# A nanobody against a Streptomyces SsgA family regulator

A phenylalanine in a loop, close to a strand with backbone available for pairing, is the most distinctive residue of this site. The target is an SsgA family regulator of sporulation and cell division from Streptomyces, and the binder is a nanobody. All structures and binding effects here are computational predictions, not measurements.

Target sequence: MTVHVETVLNVPLDDGRLMPTRMGIAAELTPTPGLVVFPKLIDLFDYDDTIWHVTHVATGRMLPIDFPTDAHASAYAAAVGDLADWTSPTPTIDVPALIARADVHDGTVHQRVLDALTRKEN

Starting nanobody: QVQLVESGGGLVQPRGSLRLSCAASGFTVGDADMSWYRQAPGKEREMVSTIEAFSDDTNYSDSVKGRFTISRDNAKNTVYLHMNSLKPEDTAVYYCNAERGRLSPWGQGTQVTVSS

A model of the two together, with the target as the first chain:
């Protein structure tokens, strides 16, 4: 189900700065309030719909996991609904639990998150 | 890179006229549905006018019909709102919005003030 939401996305500029931009997006509703599904943002009007993300509406930030389809992303969003209050703009997130659930939904965790978890154990 | 920048706002007397501009970069304005919205203090944002991608079909809210005209200049990659017969109730911040596919970015707005 497609919904229109407004959020603030960080749009890359040519000079390397990120411009916070108030943006309406046509996203897919998930069973978890505060989480929607949206394809990978490339630029102001460009997205790559071969890669799908779960987006936290209150902040406009994506969870750091790539999914191959919107259905995979939506199932993941349902599966992590209990890990935080996703309607909050400042959710307290159990990151190891979030990451642990990605694999069973064909999610590819962004390498920077995996590297950060490894460093924390040293 | 990609932006919508409104300009042309200001202080104007009743029954006066203004032309607002929305200059776009990073995409072609003819390929997007372009709209003007406005938000007065204490009110919700409301649609003023829309010009459709490709067809240039226009729509207006009832409150501005016959007074405002939207137009698009593809050579300058700019959309205009020509406002005539201005009234104090037209006082608002005017925002440009573009919609294409799943994305509809907003400009930062330009203030129009119609003196009483």

Numbering runs sequentially along each chain, without an antibody scheme. The phenylalanine is target Phe45, contacted at the start by binder Phe27, Ala98, Arg100, Leu103 and Pro105. Binder Arg102, Ser104 and Trp106 pair backbone to backbone with target Ala26, Gly24 and Arg22, respectively.

Each candidate is compared with the parent sequence, the best design up to that point. Substitutions are always in the binder, and the residues they touch belong to the target.

## The CDR3 loop and the target strand

Candidate 1 has lysine in place of Val29, which has no steady target contact, and aspartate in place of Gly101, which only grazes Tyr47. It ranks better and becomes the parent sequence. Asp101 lies against Tyr47 and hydrogen-bonds to it, while Lys29 makes no steady contact. Binder Arg100 also gains a hydrogen bond to the target Phe45 backbone. These bonds may explain the gain, but neither substitution is tested alone.

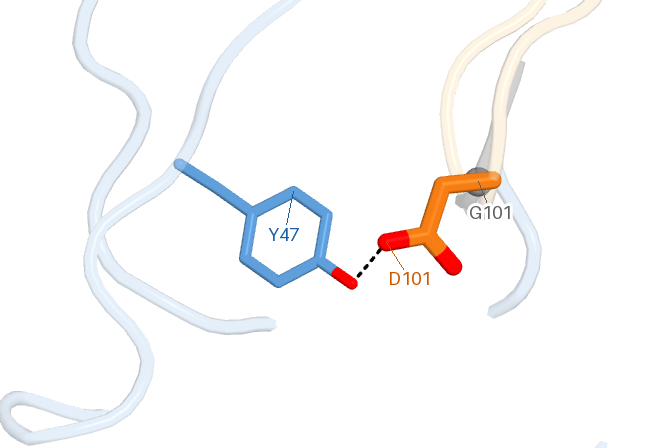
Aspartate in place of Gly101 beside target Tyr47, with old side chains gray, new ones orange and target residues blue. Only one of the repeated predictions is pictured each time, with dashes for its possible hydrogen bonds; the text follows the consensus of the predictions, so the two can differ.

Candidate 2 places lysine in place of Arg102 and leucine in place of Ser104. Besides pairing with the strand, the arginine rests against Phe38, Pro39 and Tyr47, and the serine against Gly24. Predicted affinity is far lower, and no reliable pose emerges. Lysine keeps the charge but lacks the flat guanidinium group that suits aromatic neighbors, and leucine may crowd the strand.

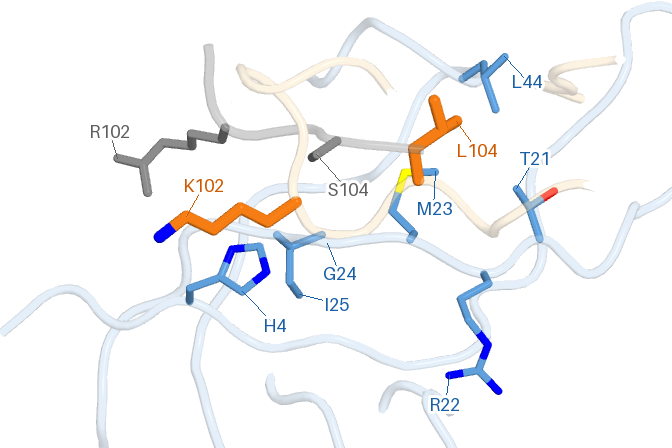
Lys102 and Leu104 laid onto the earlier pose, with target Arg22 to Ile25.

In candidate 3, leucine in place of Phe27, which touches Phe45, accompanies isoleucine in place of Ser104, the partner of Gly24. It ranks far worse, and the model cannot place it with confidence. Losing an aromatic contact or adding bulk at the strand could each be responsible.

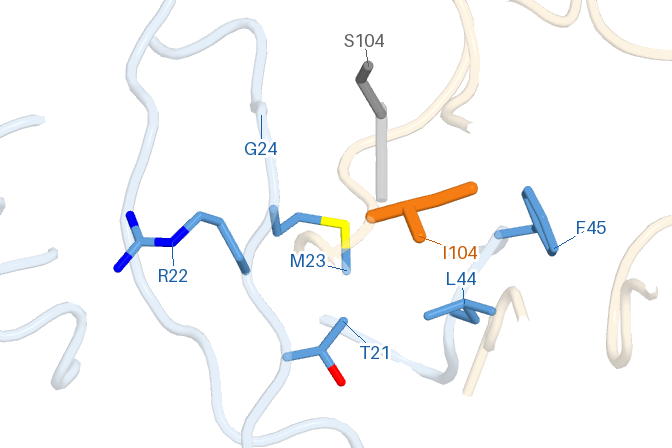
Ile104 superimposed on the earlier pose, near target Met23, Gly24 and Phe45.

## The patch around target Met23, Phe45 and Tyr47

Candidate 4 has tyrosine in place of Leu103 and isoleucine in place of Pro105. The leucine sits among Met23, Phe38, Leu41, Phe45, Asp46 and Tyr47, and the proline meets Met23, Leu44 and Phe45. The pair is expected to hurt greatly, and the pose is uncertain. Both new residues can make hydrophobic contacts, which suggests that shape matters here too.

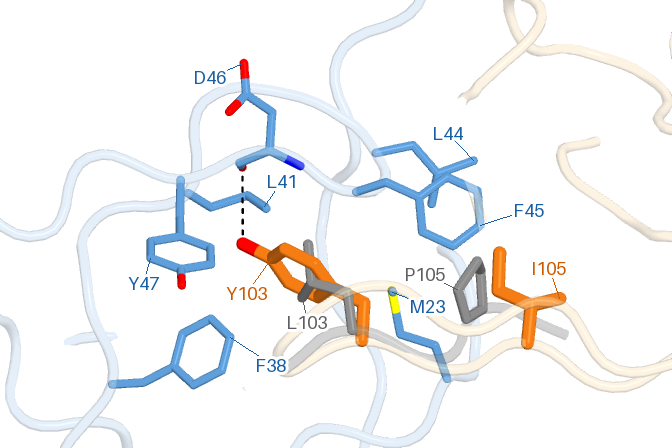
Tyr103 and Ile105 with target Met23, Phe38, Leu41, Phe45 and Tyr47.

Candidate 5 combines threonine in place of Gly26, which has no stable contact, with glutamate in place of Arg102, which lies against Phe38, Pro39 and Tyr47. It is expected to be a much weaker binder and has no dependable pose. Glutamate is shorter and reverses the charge near an acidic surface, although the loss of a flexible glycine may also count.

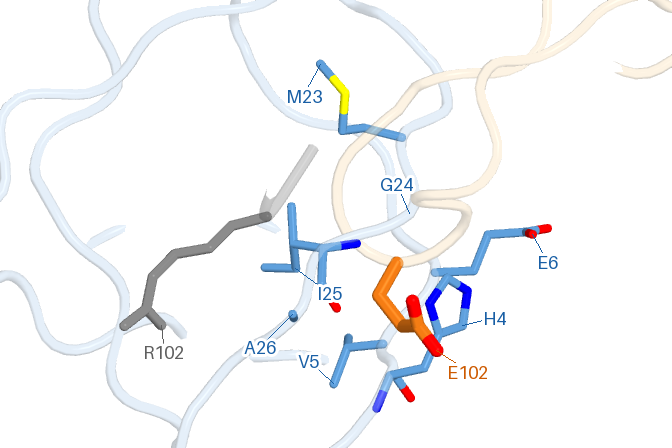
Glu102 laid onto the earlier pose, with target Gly24, Ile25 and Ala26.

Tryptophan in place of Asp101 and glycine in place of Arg102 make up candidate 6, changing two residues that touch Tyr47. It ranks far worse, with no convincing placement. Glycine leaves no side chain to cover Phe38 and Pro39, and the neighboring tryptophan evidently does not compensate.

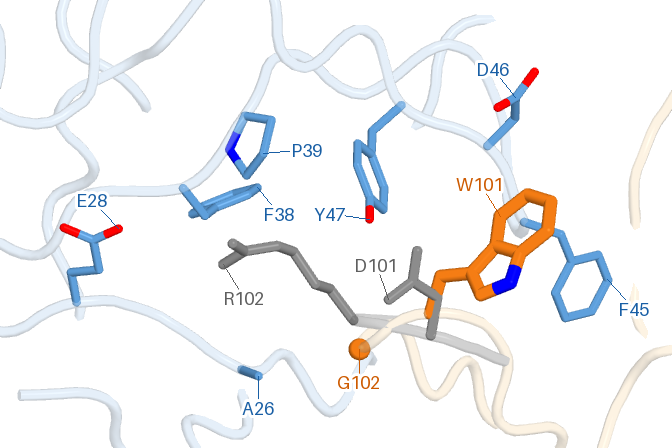
Trp101 and Gly102 with target Ala26, Phe38, Pro39 and Tyr47.

Candidate 7 has glycine in place of Asp101, the hydrogen-bond partner of Tyr47, and asparagine in place of Leu103, which sits in the hydrophobic patch. Predicted affinity is lower. Gly101 has no steady contact. Asn103 still meets Met23 and Phe45 and hydrogen-bonds to the Leu44 backbone, but no longer reaches Phe38, Leu41, Asp46 or Tyr47. Reduced packing may contribute, as may the loss of binder Arg100's bond to the target Phe45 backbone.

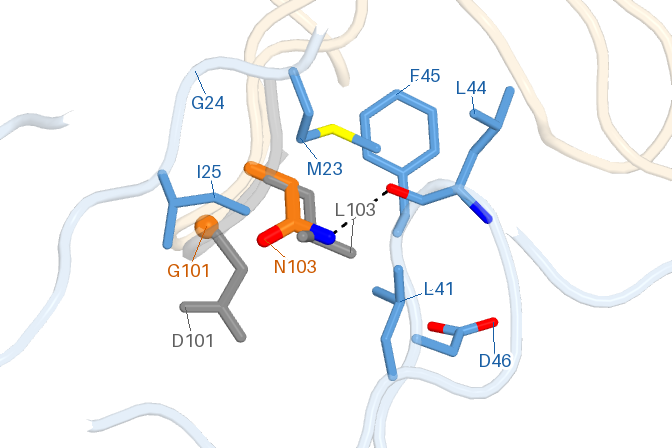
Asn103 and Gly101 with target Met23, Leu41, Leu44 and Phe45.

Candidate 8 carries threonine in place of both Arg100 and Pro105. The arginine touches Phe45, bonds to its backbone and forms a salt bridge with Asp46, while the proline covers Met23, Leu44 and Phe45. The candidate ranks far worse and lacks a trustworthy pose. Short, polar threonine probably offers neither arginine's reach nor proline's rigidity.

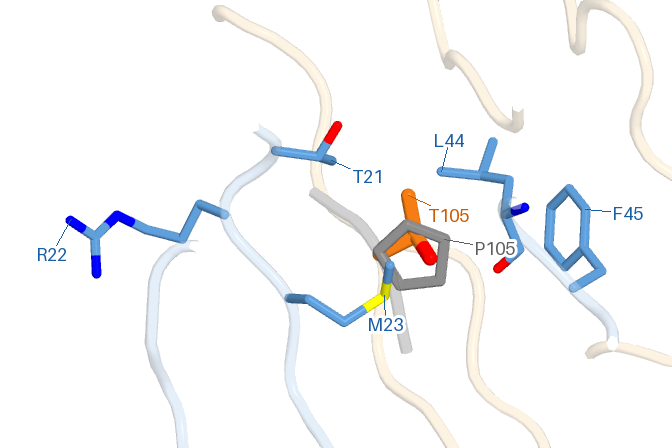
Thr105 overlaid on the earlier pose, near target Met23, Leu44 and Phe45.

Candidate 9 has leucine in place of Asp101 and glutamine in place of Arg102, both of which contact Tyr47. Predicted affinity is much lower, and the placement is unresolved. Glutamine remains polar but gives up length and charge, and leucine's side chain cannot hydrogen-bond to the tyrosine.

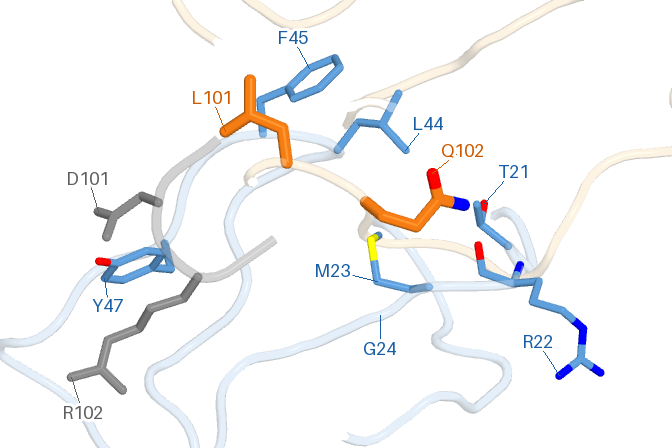
Leu101 and Gln102 laid onto the earlier pose, with target Met23, Phe45 and Tyr47.

## CDR1, CDR2 and the center of CDR3

Candidate 10 introduces isoleucine in place of Asp31 and aspartate in place of Phe54, neither of which steadily touches the target. It ranks better, and both substitutions carry forward. The new residues also lack steady contacts, so any effect appears indirect. Binder Lys29 gains a salt bridge with target Asp46, while binder Arg100 loses its own. Removing a negative charge near Lys29 might favor that exchange.

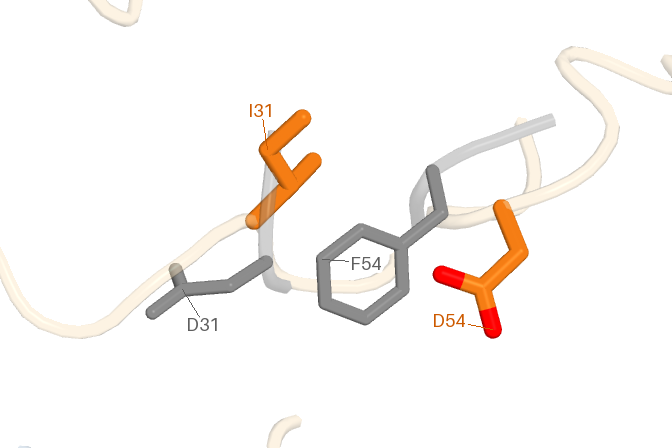
Ile31 and Asp54, with no target residue close enough to be drawn.

Candidate 11 tests glycine in place of Asp101 and asparagine in place of Leu103 on the new parent sequence, again changing a Tyr47 partner and the residue amid the hydrophobic patch. This time the ranking is about the same, and the parent sequence stays. Asn103 makes the same contacts as before, Gly101 brushes Tyr47, and binder Arg102 gains a salt bridge with target Glu28. That bridge may offset the lost packing, so the cost of this pair seems to depend on its background.

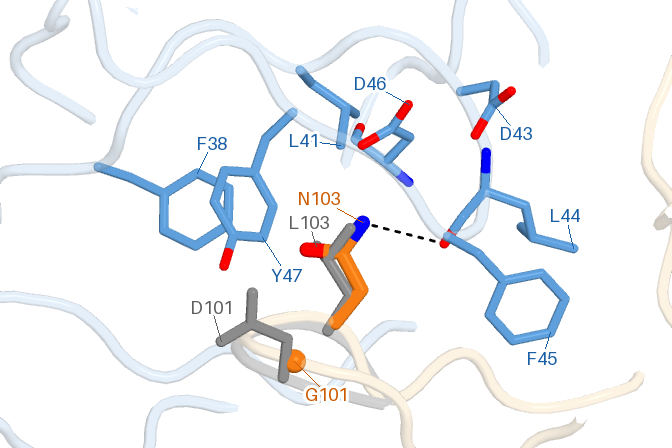
Asn103 and Gly101 with target Phe38, Leu44, Phe45 and Tyr47.

Candidate 12 has threonine in place of Asp33 and isoleucine in place of Thr58, two residues without lasting target contacts. It is expected to be a stronger binder and becomes the parent sequence. Neither new residue engages the target, though binder Arg100 gains packing against target Phe45. Less negative charge could suit an acidic target, but the contacts do not clearly explain the result.

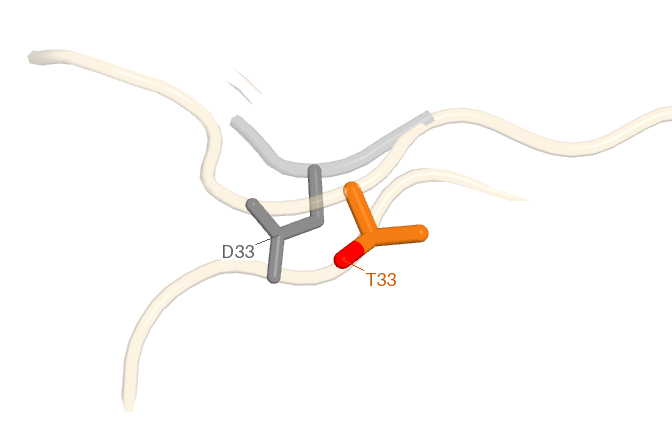
Threonine in place of Asp33, with no target residue near enough to be shown.

Candidate 13 puts arginine in place of Ala98, which touches Phe45, and lysine in place of Arg102, which now contacts Phe38, Pro39, Tyr47 and Trp52. It ranks far worse. Arg98 still touches Phe45, but binder Arg100 no longer packs there. Lys102 keeps the Ala26 pairing and most neighbors, yet misses Trp52. Crowding at Phe45 and poorer aromatic packing are both plausible causes.

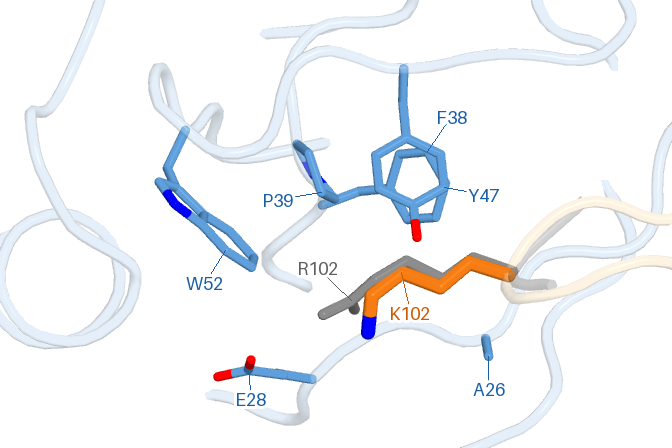
Lysine in place of Arg102, with target Ala26, Phe38, Pro39, Tyr47 and Trp52.

## The hydrophobic patch and the strand edge

Candidate 14 has valine in place of Leu103 and glycine in place of Pro105, which both touch Met23 and Phe45. The pair is expected to hurt severely, and no reliable pose is found. Smaller residues probably leave the patch underfilled, and glycine may loosen the backbone.

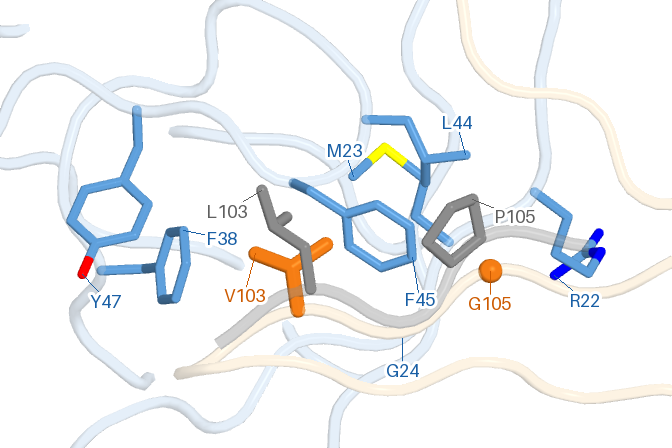
Val103 and Gly105 with target Met23, Phe38, Leu44 and Phe45.

In candidate 15, leucine in place of Asp101, which bonds to Tyr47, joins methionine in place of Leu103 in the hydrophobic patch. It ranks worse. Met103 keeps all of leucine's neighbors and adds Leu44, while Leu101 touches Tyr47 without a hydrogen bond. Binder Arg102 gains the bridge to target Glu28, but binder Arg45 loses its bridge to target Glu6. The lost polar contacts or methionine's flexibility may outweigh the gains.

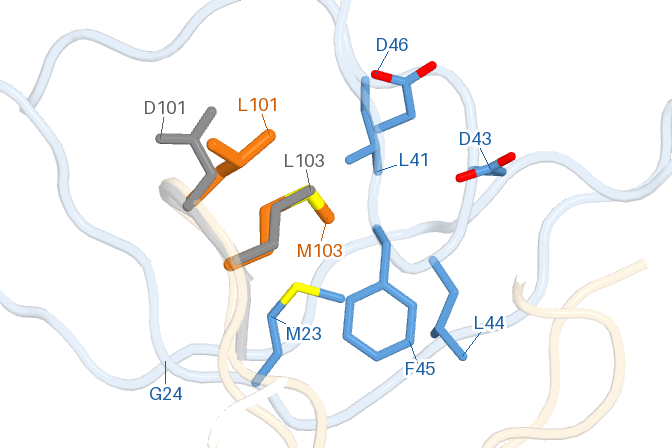
Met103 and Leu101 with target Met23, Leu41, Leu44 and Phe45.

Candidate 16 has proline in place of Arg102 and threonine in place of Ser104, which pair with Ala26 and Gly24. Predicted affinity is far lower, and the pose is indeterminate. Proline has no backbone NH to donate and cannot match arginine's reach, which probably undermines this part of the interface. Threonine's own effect is unknown.

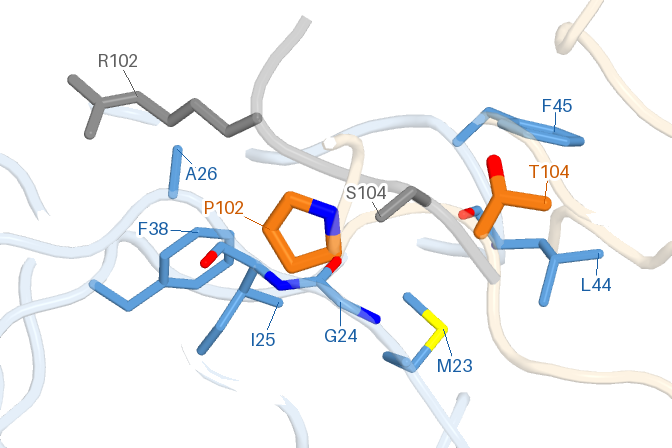
Pro102 and Thr104 superimposed on the earlier pose, with target Met23 to Ala26.

Candidate 17 combines asparagine in place of Gly30, which has no steady contact, with glycine in place of Asp101, which bonds to Tyr47. Predicted affinity is essentially unchanged, and the parent sequence is retained. Asn30 stays off the target, and Gly101 only skims Tyr47. Binder Arg102 gains the Glu28 salt bridge and a backbone hydrogen bond to Tyr47, which may make up for the missing aspartate.

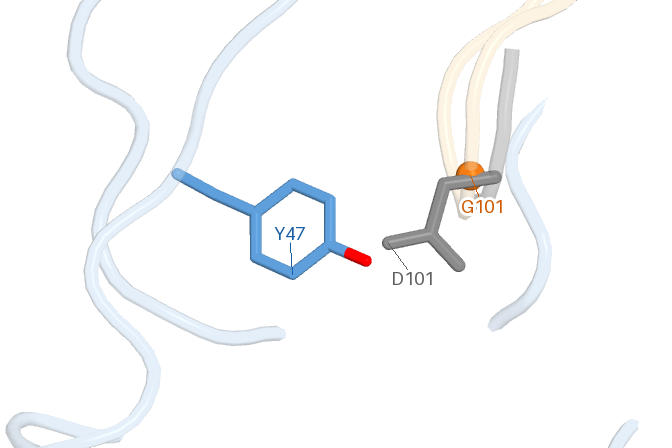
Glycine in place of Asp101, beside target Tyr47.

Candidate 18 has arginine in place of Ser104, which bonds to Gly24, and leucine in place of Pro105, which covers Met23, Leu44 and Phe45. It ranks far worse. Arg104 keeps the backbone pairing, but Leu105 makes only glancing contacts. The salt bridges from binder Lys29 to target Asp46 and from binder Arg45 to target Glu6 disappear, suggesting that the larger residues unseat the nanobody.

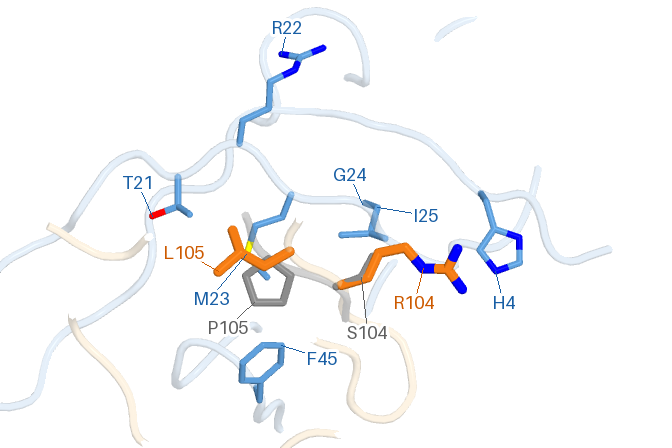
Arg104 and Leu105 with target Thr21 to Ile25 and Phe45.

Candidate 19 places isoleucine in place of Arg102, which reaches Phe38, Pro39, Tyr47 and Trp52, and methionine in place of Pro105, which touches Met23, Leu44 and Phe45. It is expected to be a far weaker binder. The pose shifts, and the same salt bridges are lost. Ile102 still pairs with Ala26 but misses Phe38 and Trp52, and Met105 touches only Leu44. Backbone pairing alone appears insufficient to hold the original fit.

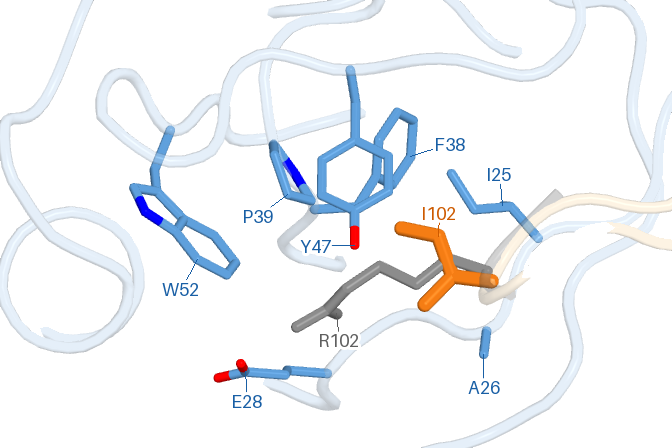
Isoleucine in place of Arg102, with target Ala26, Phe38, Pro39, Tyr47 and Trp52.

## The whole interface

Candidate 12 is the best design overall. It carries Lys29, Ile31, Thr33, Asp54, Ile58 and Asp101, and ranks far better than the start. Its interface is confidently predicted, and in this model binder Ile31 also touches target Phe45.

Final nanobody: QVQLVESGGGLVQPRGSLRLSCAASGFTKGIATMSWYRQAPGKEREMVSTIEADSDDINYSDSVKGRFTISRDNAKNTVYLHMNSLKPEDTAVYYCNAERDRLSPWGQGTQVTVSS

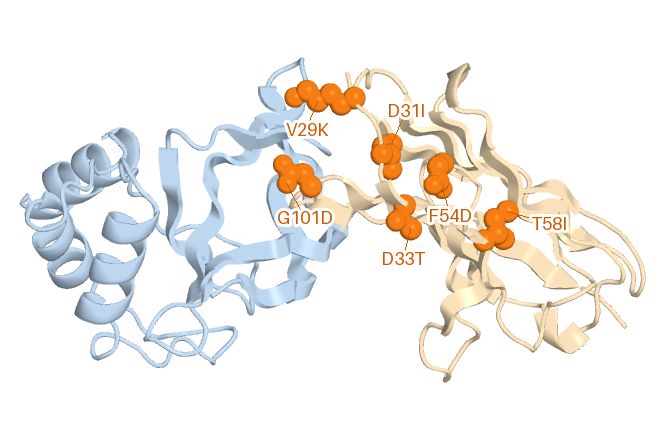
The final complex, with the target pale blue, the binder pale orange and side chains that differ from the start as orange spheres.

The predictions favor a binder that pairs with the target strand at Arg22, Gly24 and Ala26 while surrounding target Phe45. On the binder, they favor arginine at 102 against the aromatic residues, a small serine at 104, and a compact, rigid proline at 105. Every candidate that alters one of these positions ranks far worse, although each includes a second substitution.

Leucine is the preferred fit at 103, with asparagine tolerated in one background. Position 101 accepts aspartate or glycine. The modelled interface also uses binder Phe27, Ala98 and Arg100 around target Phe45, Trp106 along the strand, and positive side chains at 29 and 45 facing target Asp46 and Glu6.

The predictions argue against shortening the side chain at 102, adding bulk at 104 or replacing the proline, even with another hydrophobic residue. They favor keeping this core and varying the surrounding loops, where both later gains accompany the removal of a CDR1 aspartate.